# Tuning a minibinder against the RPS4 TIR domain

The target is the TIR domain of the disease resistance protein RPS4 from Arabidopsis thaliana.

Target sequence: PQHQVFINFRGADLRRRFVSHLVTALKLNNINVFIDDYEDRGQPLDVLLKRIEESKIVLAIFSGNYTESVWCVRELEKIKDCTDEGTLVAIPIFYKLEPSTVRDLKGKFGDRFRSMAKGDERKKKWKEAFNLIPNIMGITIDKKSVESEKVNEIVKAVKTAL

Starting binder sequence: MKEEIKEQKKKLKEILKNSENYDVIIAVIPADAKPDALLTVRALKKGEEEPIKVKVPESILIEELLKKFGKKFSKKKIKQAAIFNN

The two are predicted to dock like this:
């Protein structure tokens, strides 16, 4: 089968470290994963939106630089639409961010969003997505977390959702 | 209410009452689901490899989730796909 899990994230450092380990763990558990290396070799946005539509599960990894990418935020918009339809499970992961920072667009996370979204008519809809997605209970990774244990926690959630 | 649904409701109540014994509790609730639509709740008990599946009508699921999480979540938010971790 095609992919079961779509990973929505931003950042080459995250890709090489936490996300790399997460992908490996999912693959070792026979879970088909779609991940786009859009920073290096991305696919067109409409292809990525279709991949989200086809997914059973989306892992939305919110990190400090997430909102710099209009593509990540366009994907989040699609994820929100699909969760409203009940066709996929979104698992928010708060990577060294508080859920409230994402929900309320606080601090530098919010500043980056407002800069990226300046003049964009979709800004209101995007704010709604950031406010609602974090109210789905997710997995928080902070500086005290053992990341390998958090990867296992995510794999358990994915396997349960399947 | 059927005896099967009564049993499933009892299982759901037990899972939610003892939620700290579960690694993951997941329910997907389509926005257009009718009150009598059977929805599946999946719960992975700590130490187990296979989740328990409980099937209840949407109306019962919403009622029980509001009892458990109504301080944190409105009915609208509960009707989205939800994951309840401890």
């Amino acid at each position: 089968p095609q992919h079961q899990v779509f990973i929505n994230f931003r950042g080459a450092d995250l890709r090489r470290r936490f996300v790399s380990h997460l992908v490996t763990a999912l693959k070792l558990n026979n879970i088909n994963v779609f991940i786009d290396d859009y920073e290096d070799r991305g696919q067109p946005l409409d292809v990525l939106l279709k991949r989200i539509e086809e997914s059973k599960i989306v892992l939305a990894i919110f990190s400090g630089n997430y909102t710099e990418s209009v593509w990540c935020v366009r994907e989040l918009e699609k994820i929100k639409d699909c969760t409203d339809e009940g066709t996929l499970v979104a698992i928010p992961i708060f990577y060294k961010l508080e859920p409230s920072t994402v929900r309320d667009l606080k601090g530098k996370f919010g500043d980056r969003f407002r800069s990226m979204a300046k003049g964009d008519e979709r800004k209101k809809k995007w704010k709604e997505a950031f406010n609602l997605i974090p109210n789905i209970m997710g997995i928080t990774i902070d500086k005290k977390s053992v990341e390998s244990e958090k990867v296992n926690e995510i794999v358990k959630a994915v396997k349960t959702a399947l | 209410m059927k005896e099967e649904i009564k049993e499933q409701k009892k299982k759901l109540k037990e899972i939610l009452k003892n939620s700290e014994n579960y690694d993951v509790i997941i329910a997907v609730i389509p926005a257009d689901a009718k009150p009598d639509a059977l929805l599946t709740v999946r719960a992975l008990k700590k130490g187990e490899e296979e989740p328990i599946k409980v099937k209840v009508p949407e109306s019962i699921l919403i009622e029980e989730l509001l009892k458990k999480f109504g301080k944190k979540f409105s009915k609208k938010k509960i009707k989205q796909a939800a994951i309840f971790n401890n």

Every structure and every effect on binding described here is computed, not measured.

## Step 1: R42W

Binder R42, on strand 2, rests against target T160 and hydrogen-bonds to the backbone of target A161. With tryptophan tried here, predicted binding drops.

The mutant cannot be placed on the target with confidence, so its contacts are unknown. A rigid ring probably cannot reach that backbone as the long, flexible arginine does. The starting design stays.

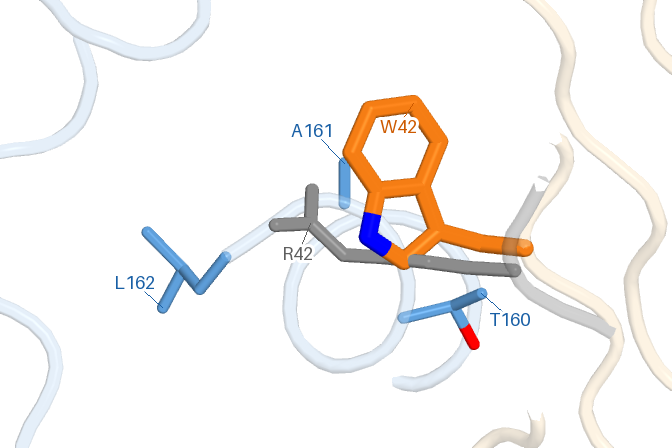
R42W, with the old side chain in gray, the new one in orange, and target T160, A161 and L162 in blue. Each close-up shows one of several predicted models, with close polar atoms joined by dashes; the description keeps to bonds found in a majority of the models.

## Step 2: F84R

On strand 4, binder F84 lies against target M137. In the prediction, F84R renders the binder less sticky toward the target.

No reliable binding arrangement emerges. The likely problem is that a charged side chain makes a poor partner for a nonpolar methionine. F84 is kept.

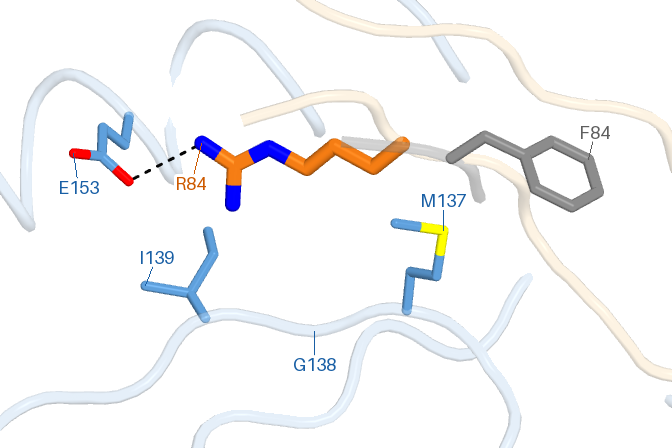
F84R beside target M137, G138, I139 and E153.

## Step 3: V28E/N85D

Binder V28, on strand 1, sits against target G86, while the binder's loop residue N85 has no lasting contact. With both made acidic, predicted affinity is diminished versus the starting design.

The binder's placement is again uncertain. Pressing a carboxylate against the glycine's loop may cost it water without supplying a partner, but the two mutations cannot be judged separately. Neither is kept.

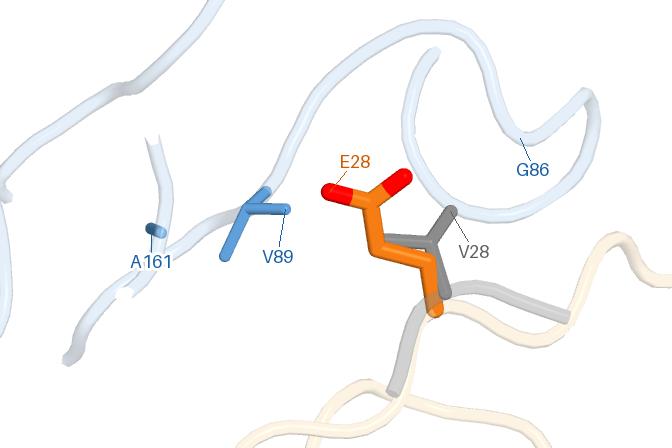
V28E beside target G86, V89 and A161.

## Step 4: I78P/A82L

Binder I78, in a loop, has no steady partner, and A82, on strand 4, only grazes target I136. The binder is modified through I78P/A82L, and its predicted affinity rises.

P78 brushes target N135, and L82 reaches lightly across target V89, A90, I91, P92, I136 and M137. Binder P30 also gains contact with target G86, and binder N86 with target E153. Leucine may fill a nonpolar patch better than alanine, and proline may stiffen the loop, though neither is tested alone. This becomes the best design so far.

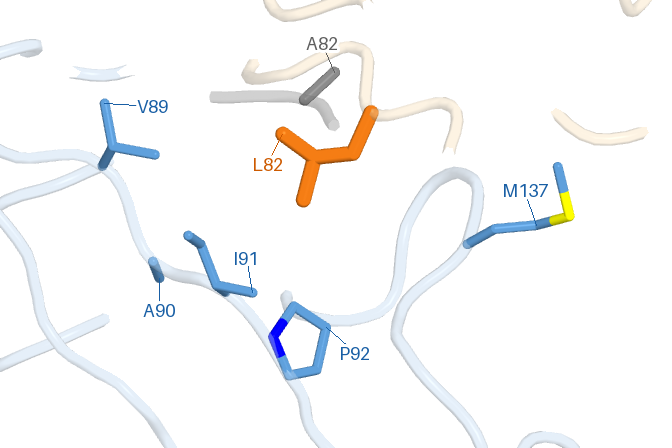
A82L, with the old binder laid onto the new pose, beside target V89, A90, I91, P92 and M137.

## Step 5: L82Y

Binder L82 makes light contact with the patch around target I91 and M137. With tyrosine tried in its place, modelled binding drops.

Y82 presses on target P92 and M137. Binder K79 moves away from target K80 and loses its salt bridge to target D84, and binder N86 leaves target E153. The larger, hydroxyl-tipped ring may be nudging the binder out of position. Leucine stays.

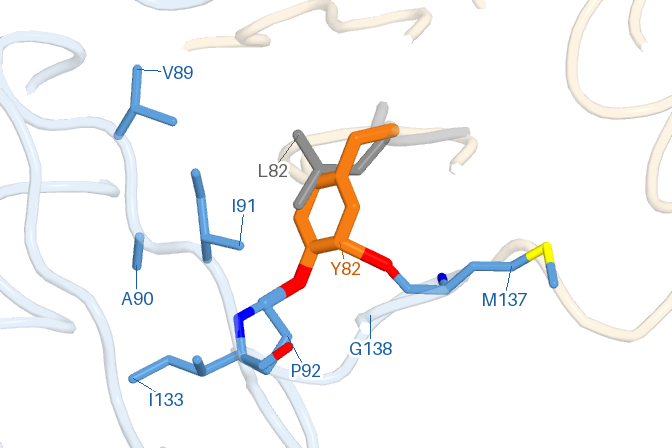
L82Y among target V89, A90, I91, P92, I133, M137 and G138.

## Step 6: D23I/F69D

Binder D23, on strand 1, forms a salt bridge with target K156, and binder F69, on helix 2, covers target I136. D23I/F69D is predicted to leave the binder less sticky.

I23 meets target E153, and D69 has no steady contact. The binder shifts, losing among other contacts the backbone hydrogen bond from its A31 to target D84. Giving up either the charge pair or the hydrophobic contact could explain the decline. Both mutations are discarded.

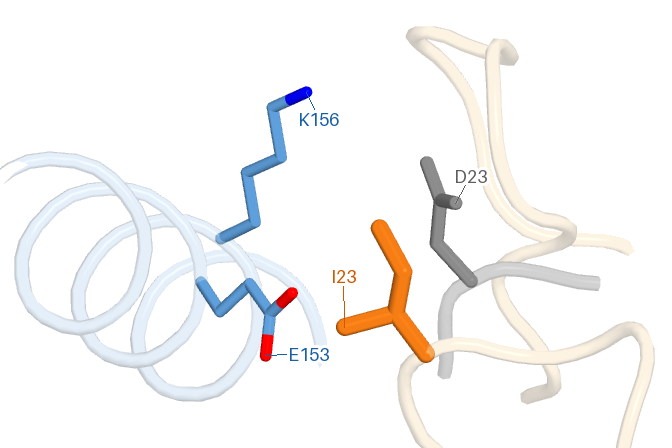
D23I beside target E153 and K156.

## Step 7: K72R/L82D

The binder's loop residue K72 skims target N135, while L82 faces the target's nonpolar patch. Under K72R/L82D, computed affinity is greatly diminished versus the best design so far.

There is no trustworthy pose to inspect. Aspartate is the likelier culprit, since it puts a charge against hydrophobic side chains whereas K72R is conservative, but this is an inference. Neither is kept.

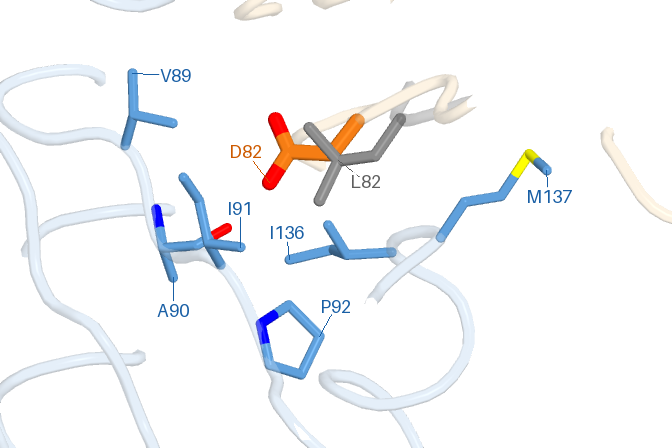
L82D among target V89, A90, I91, P92, I136 and M137.

## Step 8: P78N/L82F

Binder P78 lightly touches target N135, and L82 spans the patch around target I91. When the binder is modified through P78N/L82F, its predicted affinity holds steady.

N78 grazes target P134 and I136, and F82 settles on target V89 and I91. Binder K77 gains target L132 and binder Q80 gains target T83, but binder F84 loses target I91 and the K79 salt bridge breaks. Gains and losses may cancel. The step 4 design stays.

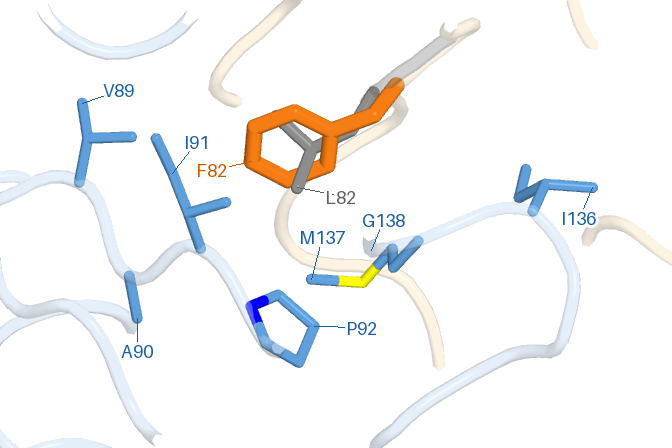
L82F among target V89, A90, I91, P92, I136, M137 and G138.

## Step 9: E14D

Binder E14 lies on helix 1 and has no steady contact with the target. With aspartate tried here, predicted binding is about the same.

D14 finds no partner either, and shortening a side chain outside the interface while keeping its charge presumably changes little. The mutation is not carried forward.

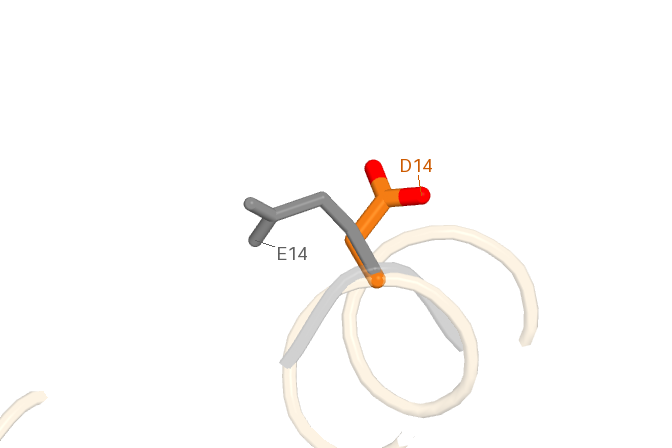
E14D, with no target residue close enough to be drawn.

## Step 10: I26L/S74F

Binder I26, on strand 1, rests on target T160 and A161, and the binder's loop residue S74 brushes target N135. I26L/S74F renders the modelled binder less sticky.

L26 keeps only A161, F74 has no lasting contact, and binder K79 loses its salt bridge. Isoleucine's branching may fit the target helix better, or phenylalanine may disturb the binder loop. Both mutations are dropped.

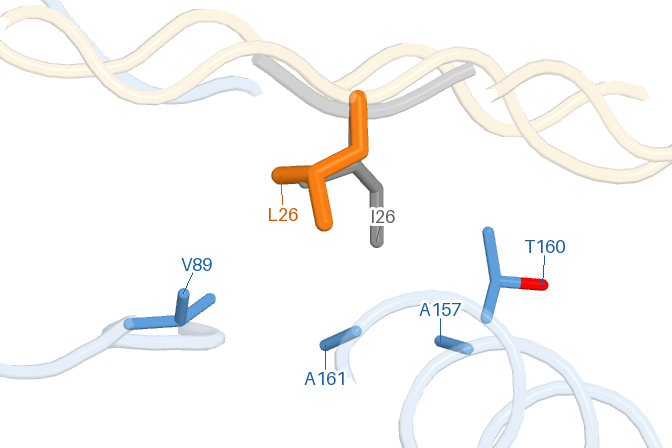
I26L beside target V89, A157, T160 and A161.

## Step 11: I26T/Q80Y

Binder I26 contacts target T160 and A161. Binder Q80, on strand 4, lies against target V89 and A90 and hydrogen-bonds to the A90 backbone. With I26T/Q80Y, expected affinity falls far below that of the best design so far.

No dependable pose results. Threonine offers less nonpolar surface, and tyrosine probably cannot reproduce glutamine's hydrogen bond, so either or both may be responsible. Neither is kept.

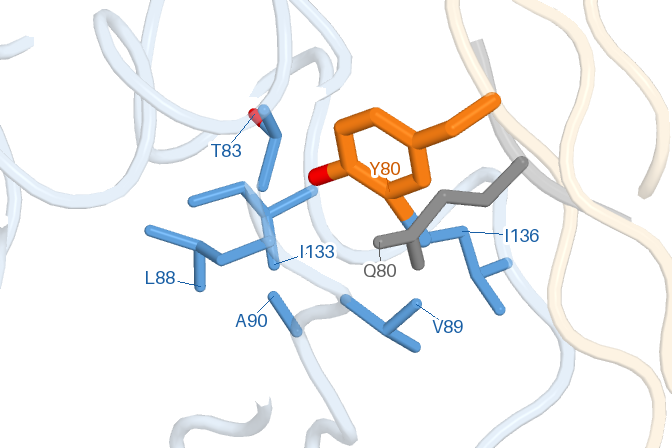
Q80Y among target T83, L88, V89, A90, I133 and I136.

## Step 12: S74M/L82F

Binder S74 just reaches target N135, and L82 sits lightly on the nonpolar patch. The binder is modified through S74M/L82F, and its predicted affinity falls.

M74 has no steady partner, while F82 contacts target V89, A90, I91 and M137. Binder R42 loses a hydrogen bond to the backbone of target L162. Because F82 is tolerated in step 8, suspicion falls on replacing S74, although P78N could have masked a cost there. The pair is discarded.

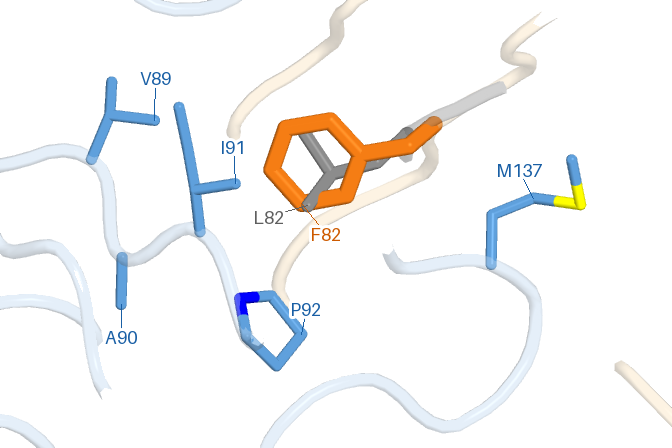
L82F beside target V89, A90, I91, P92 and M137.

## Step 13: A31H

The binder's loop residue A31 shares a backbone-to-backbone hydrogen bond with target D84. With histidine tried here, computed binding holds steady.

H31 keeps that bond and leans on D84, and binder I83 gains contact with target M137. The position seems to work mainly through its backbone, so the added side chain brings little. Alanine stays.

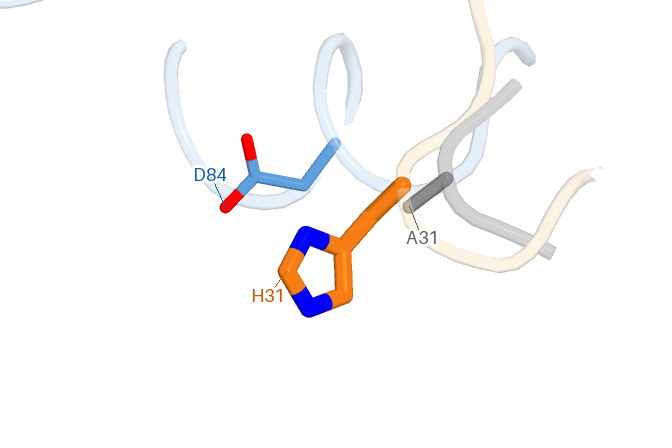
A31H beside target D84.

## Step 14: V24M

On strand 1, binder V24 nestles against target K156, A157 and T160. V24M is predicted to make the binder less sticky.

M24 touches the same residues, but binder R42 loses its bond to target L162 and binder Q80 loses contact with target V89. The longer side chain may fit less snugly and unsettle other parts of the interface. Valine is kept.

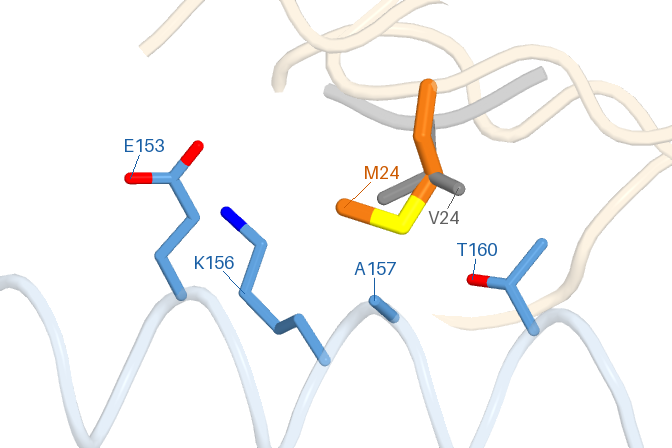
V24M beside target E153, K156, A157 and T160.

## Step 15: K79S

The binder's loop residue K79 forms a salt bridge with target D84, but also lies near the like charge of target K80. With K79S, predicted affinity is greatly improved over the best design so far.

S79 tucks against target T83 and hydrogen-bonds to it, while binder I26 takes over contact with target V89 from binder Q80. A short polar side chain probably helps by both removing repulsion and making a close hydrogen bond, together outweighing the salt bridge. K79S is carried forward.

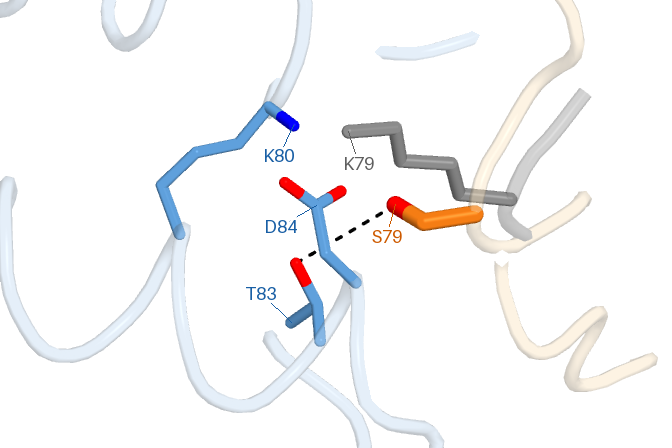
K79S beside target K80, T83 and D84.

## Step 16: E14D/V28P

Binder E14 has no target partner, and binder V28 sits against target G86. In the prediction, E14D/V28P renders the binder no more or less sticky.

D14 stays out of contact, and P28 grazes target V89. Binder R42 gains packing against target A161, and binder I83 against target M137, which may offset the lost valine contact. Since E14D alone is neutral, proline appears tolerated at 28. Neither mutation is adopted.

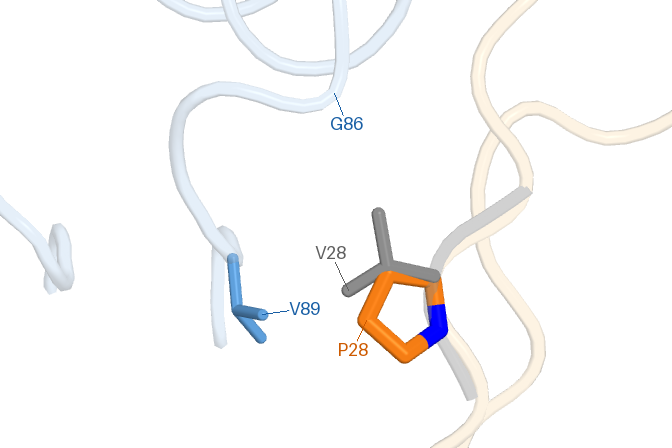
V28P beside target G86 and V89.

## Step 17: D32K/E58A

Neither binder D32, in a loop, nor E58, on helix 2, touches the target steadily. With D32K/E58A, modelled affinity improves over the best design so far.

The new residues make no steady contacts either. Binder R42 and I83 gain the same contacts as in the neutral step 16, and binder K76 loses a salt bridge to target E128, so the contacts do not explain the gain. A less negative overall charge is one possible cause. Both mutations are carried forward.

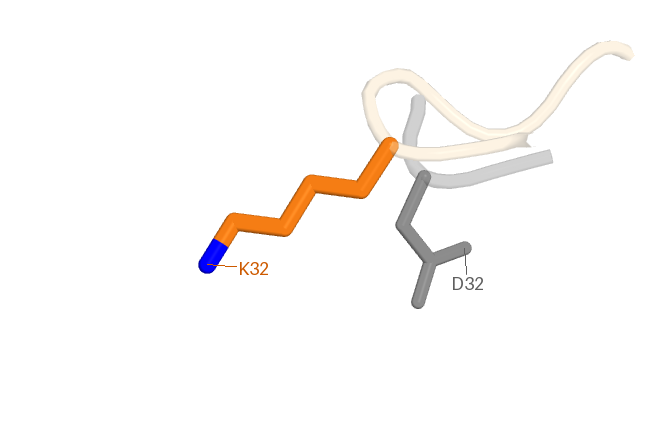
D32K, with no target residue close enough to be drawn.

## Step 18: V28P/S79K

Binder V28 rests on target G86, and binder S79 lies against target T83 and D84, hydrogen-bonding to T83. Once the binder is modified through V28P/S79K, its predicted affinity falls.

P28 meets target V89, and K79 now lies against target L132 and N135. Binder K32 gains a salt bridge to target E85, but binder I26, P51 and Q80 lose packing against target V89, T160 and A90, respectively. Steps 15 and 16 point to the returning lysine as the likelier cause. Neither mutation is kept.

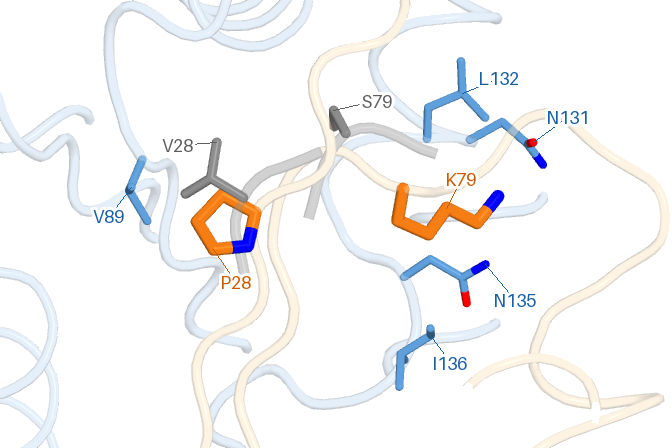
S79K and V28P, with the old binder laid onto the new pose, beside target V89, N131, L132, N135 and I136.

## The best design

The best design overall comes from step 17 and carries D32K/E58A/I78P/K79S/A82L. It is predicted to bind far better than the start, and its interface is modelled with confidence.

Final binder sequence: MKEEIKEQKKKLKEILKNSENYDVIIAVIPAKAKPDALLTVRALKKGEEEPIKVKVPASILIEELLKKFGKKFSKKKPSQALIFNN

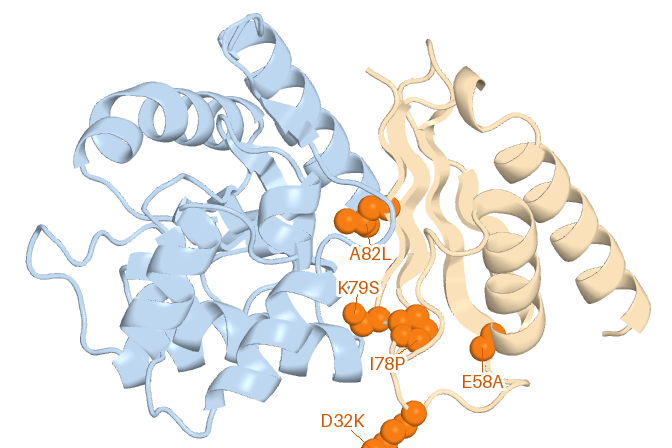
The whole final complex, with the target in pale blue, the binder in pale orange, and side chains that differ from the start as orange spheres.

## What this target wants from a binder

Along the target helix from E153 to A161, the predictions favor branched nonpolar side chains at binder V24 and I26. Beside them, binder D23 pairs with target K156, and binder R42 lies against target T160 and A161. Methionine at 24 and tryptophan at 42 each lower predicted binding.

On the target's nonpolar surface around I91, I136 and M137, they favor leucine at binder position 82 and phenylalanine at 84, with F69 and F73 covering target I136. Hydrogen bonds to the target backbone accompany this packing, running from binder A31, Q80 and L82 to target D84, A90 and M137, respectively. Near target K80 and T83, a small hydrogen-bonding serine at binder position 79 gives the clearest predicted gain.

The predictions argue against lysine at binder position 79, tyrosine at 82 and arginine at 84. Less certainly, because the evidence comes from paired mutations, they favor keeping binder S74 and Q80 and avoiding acidic side chains at 28, 69 and 82.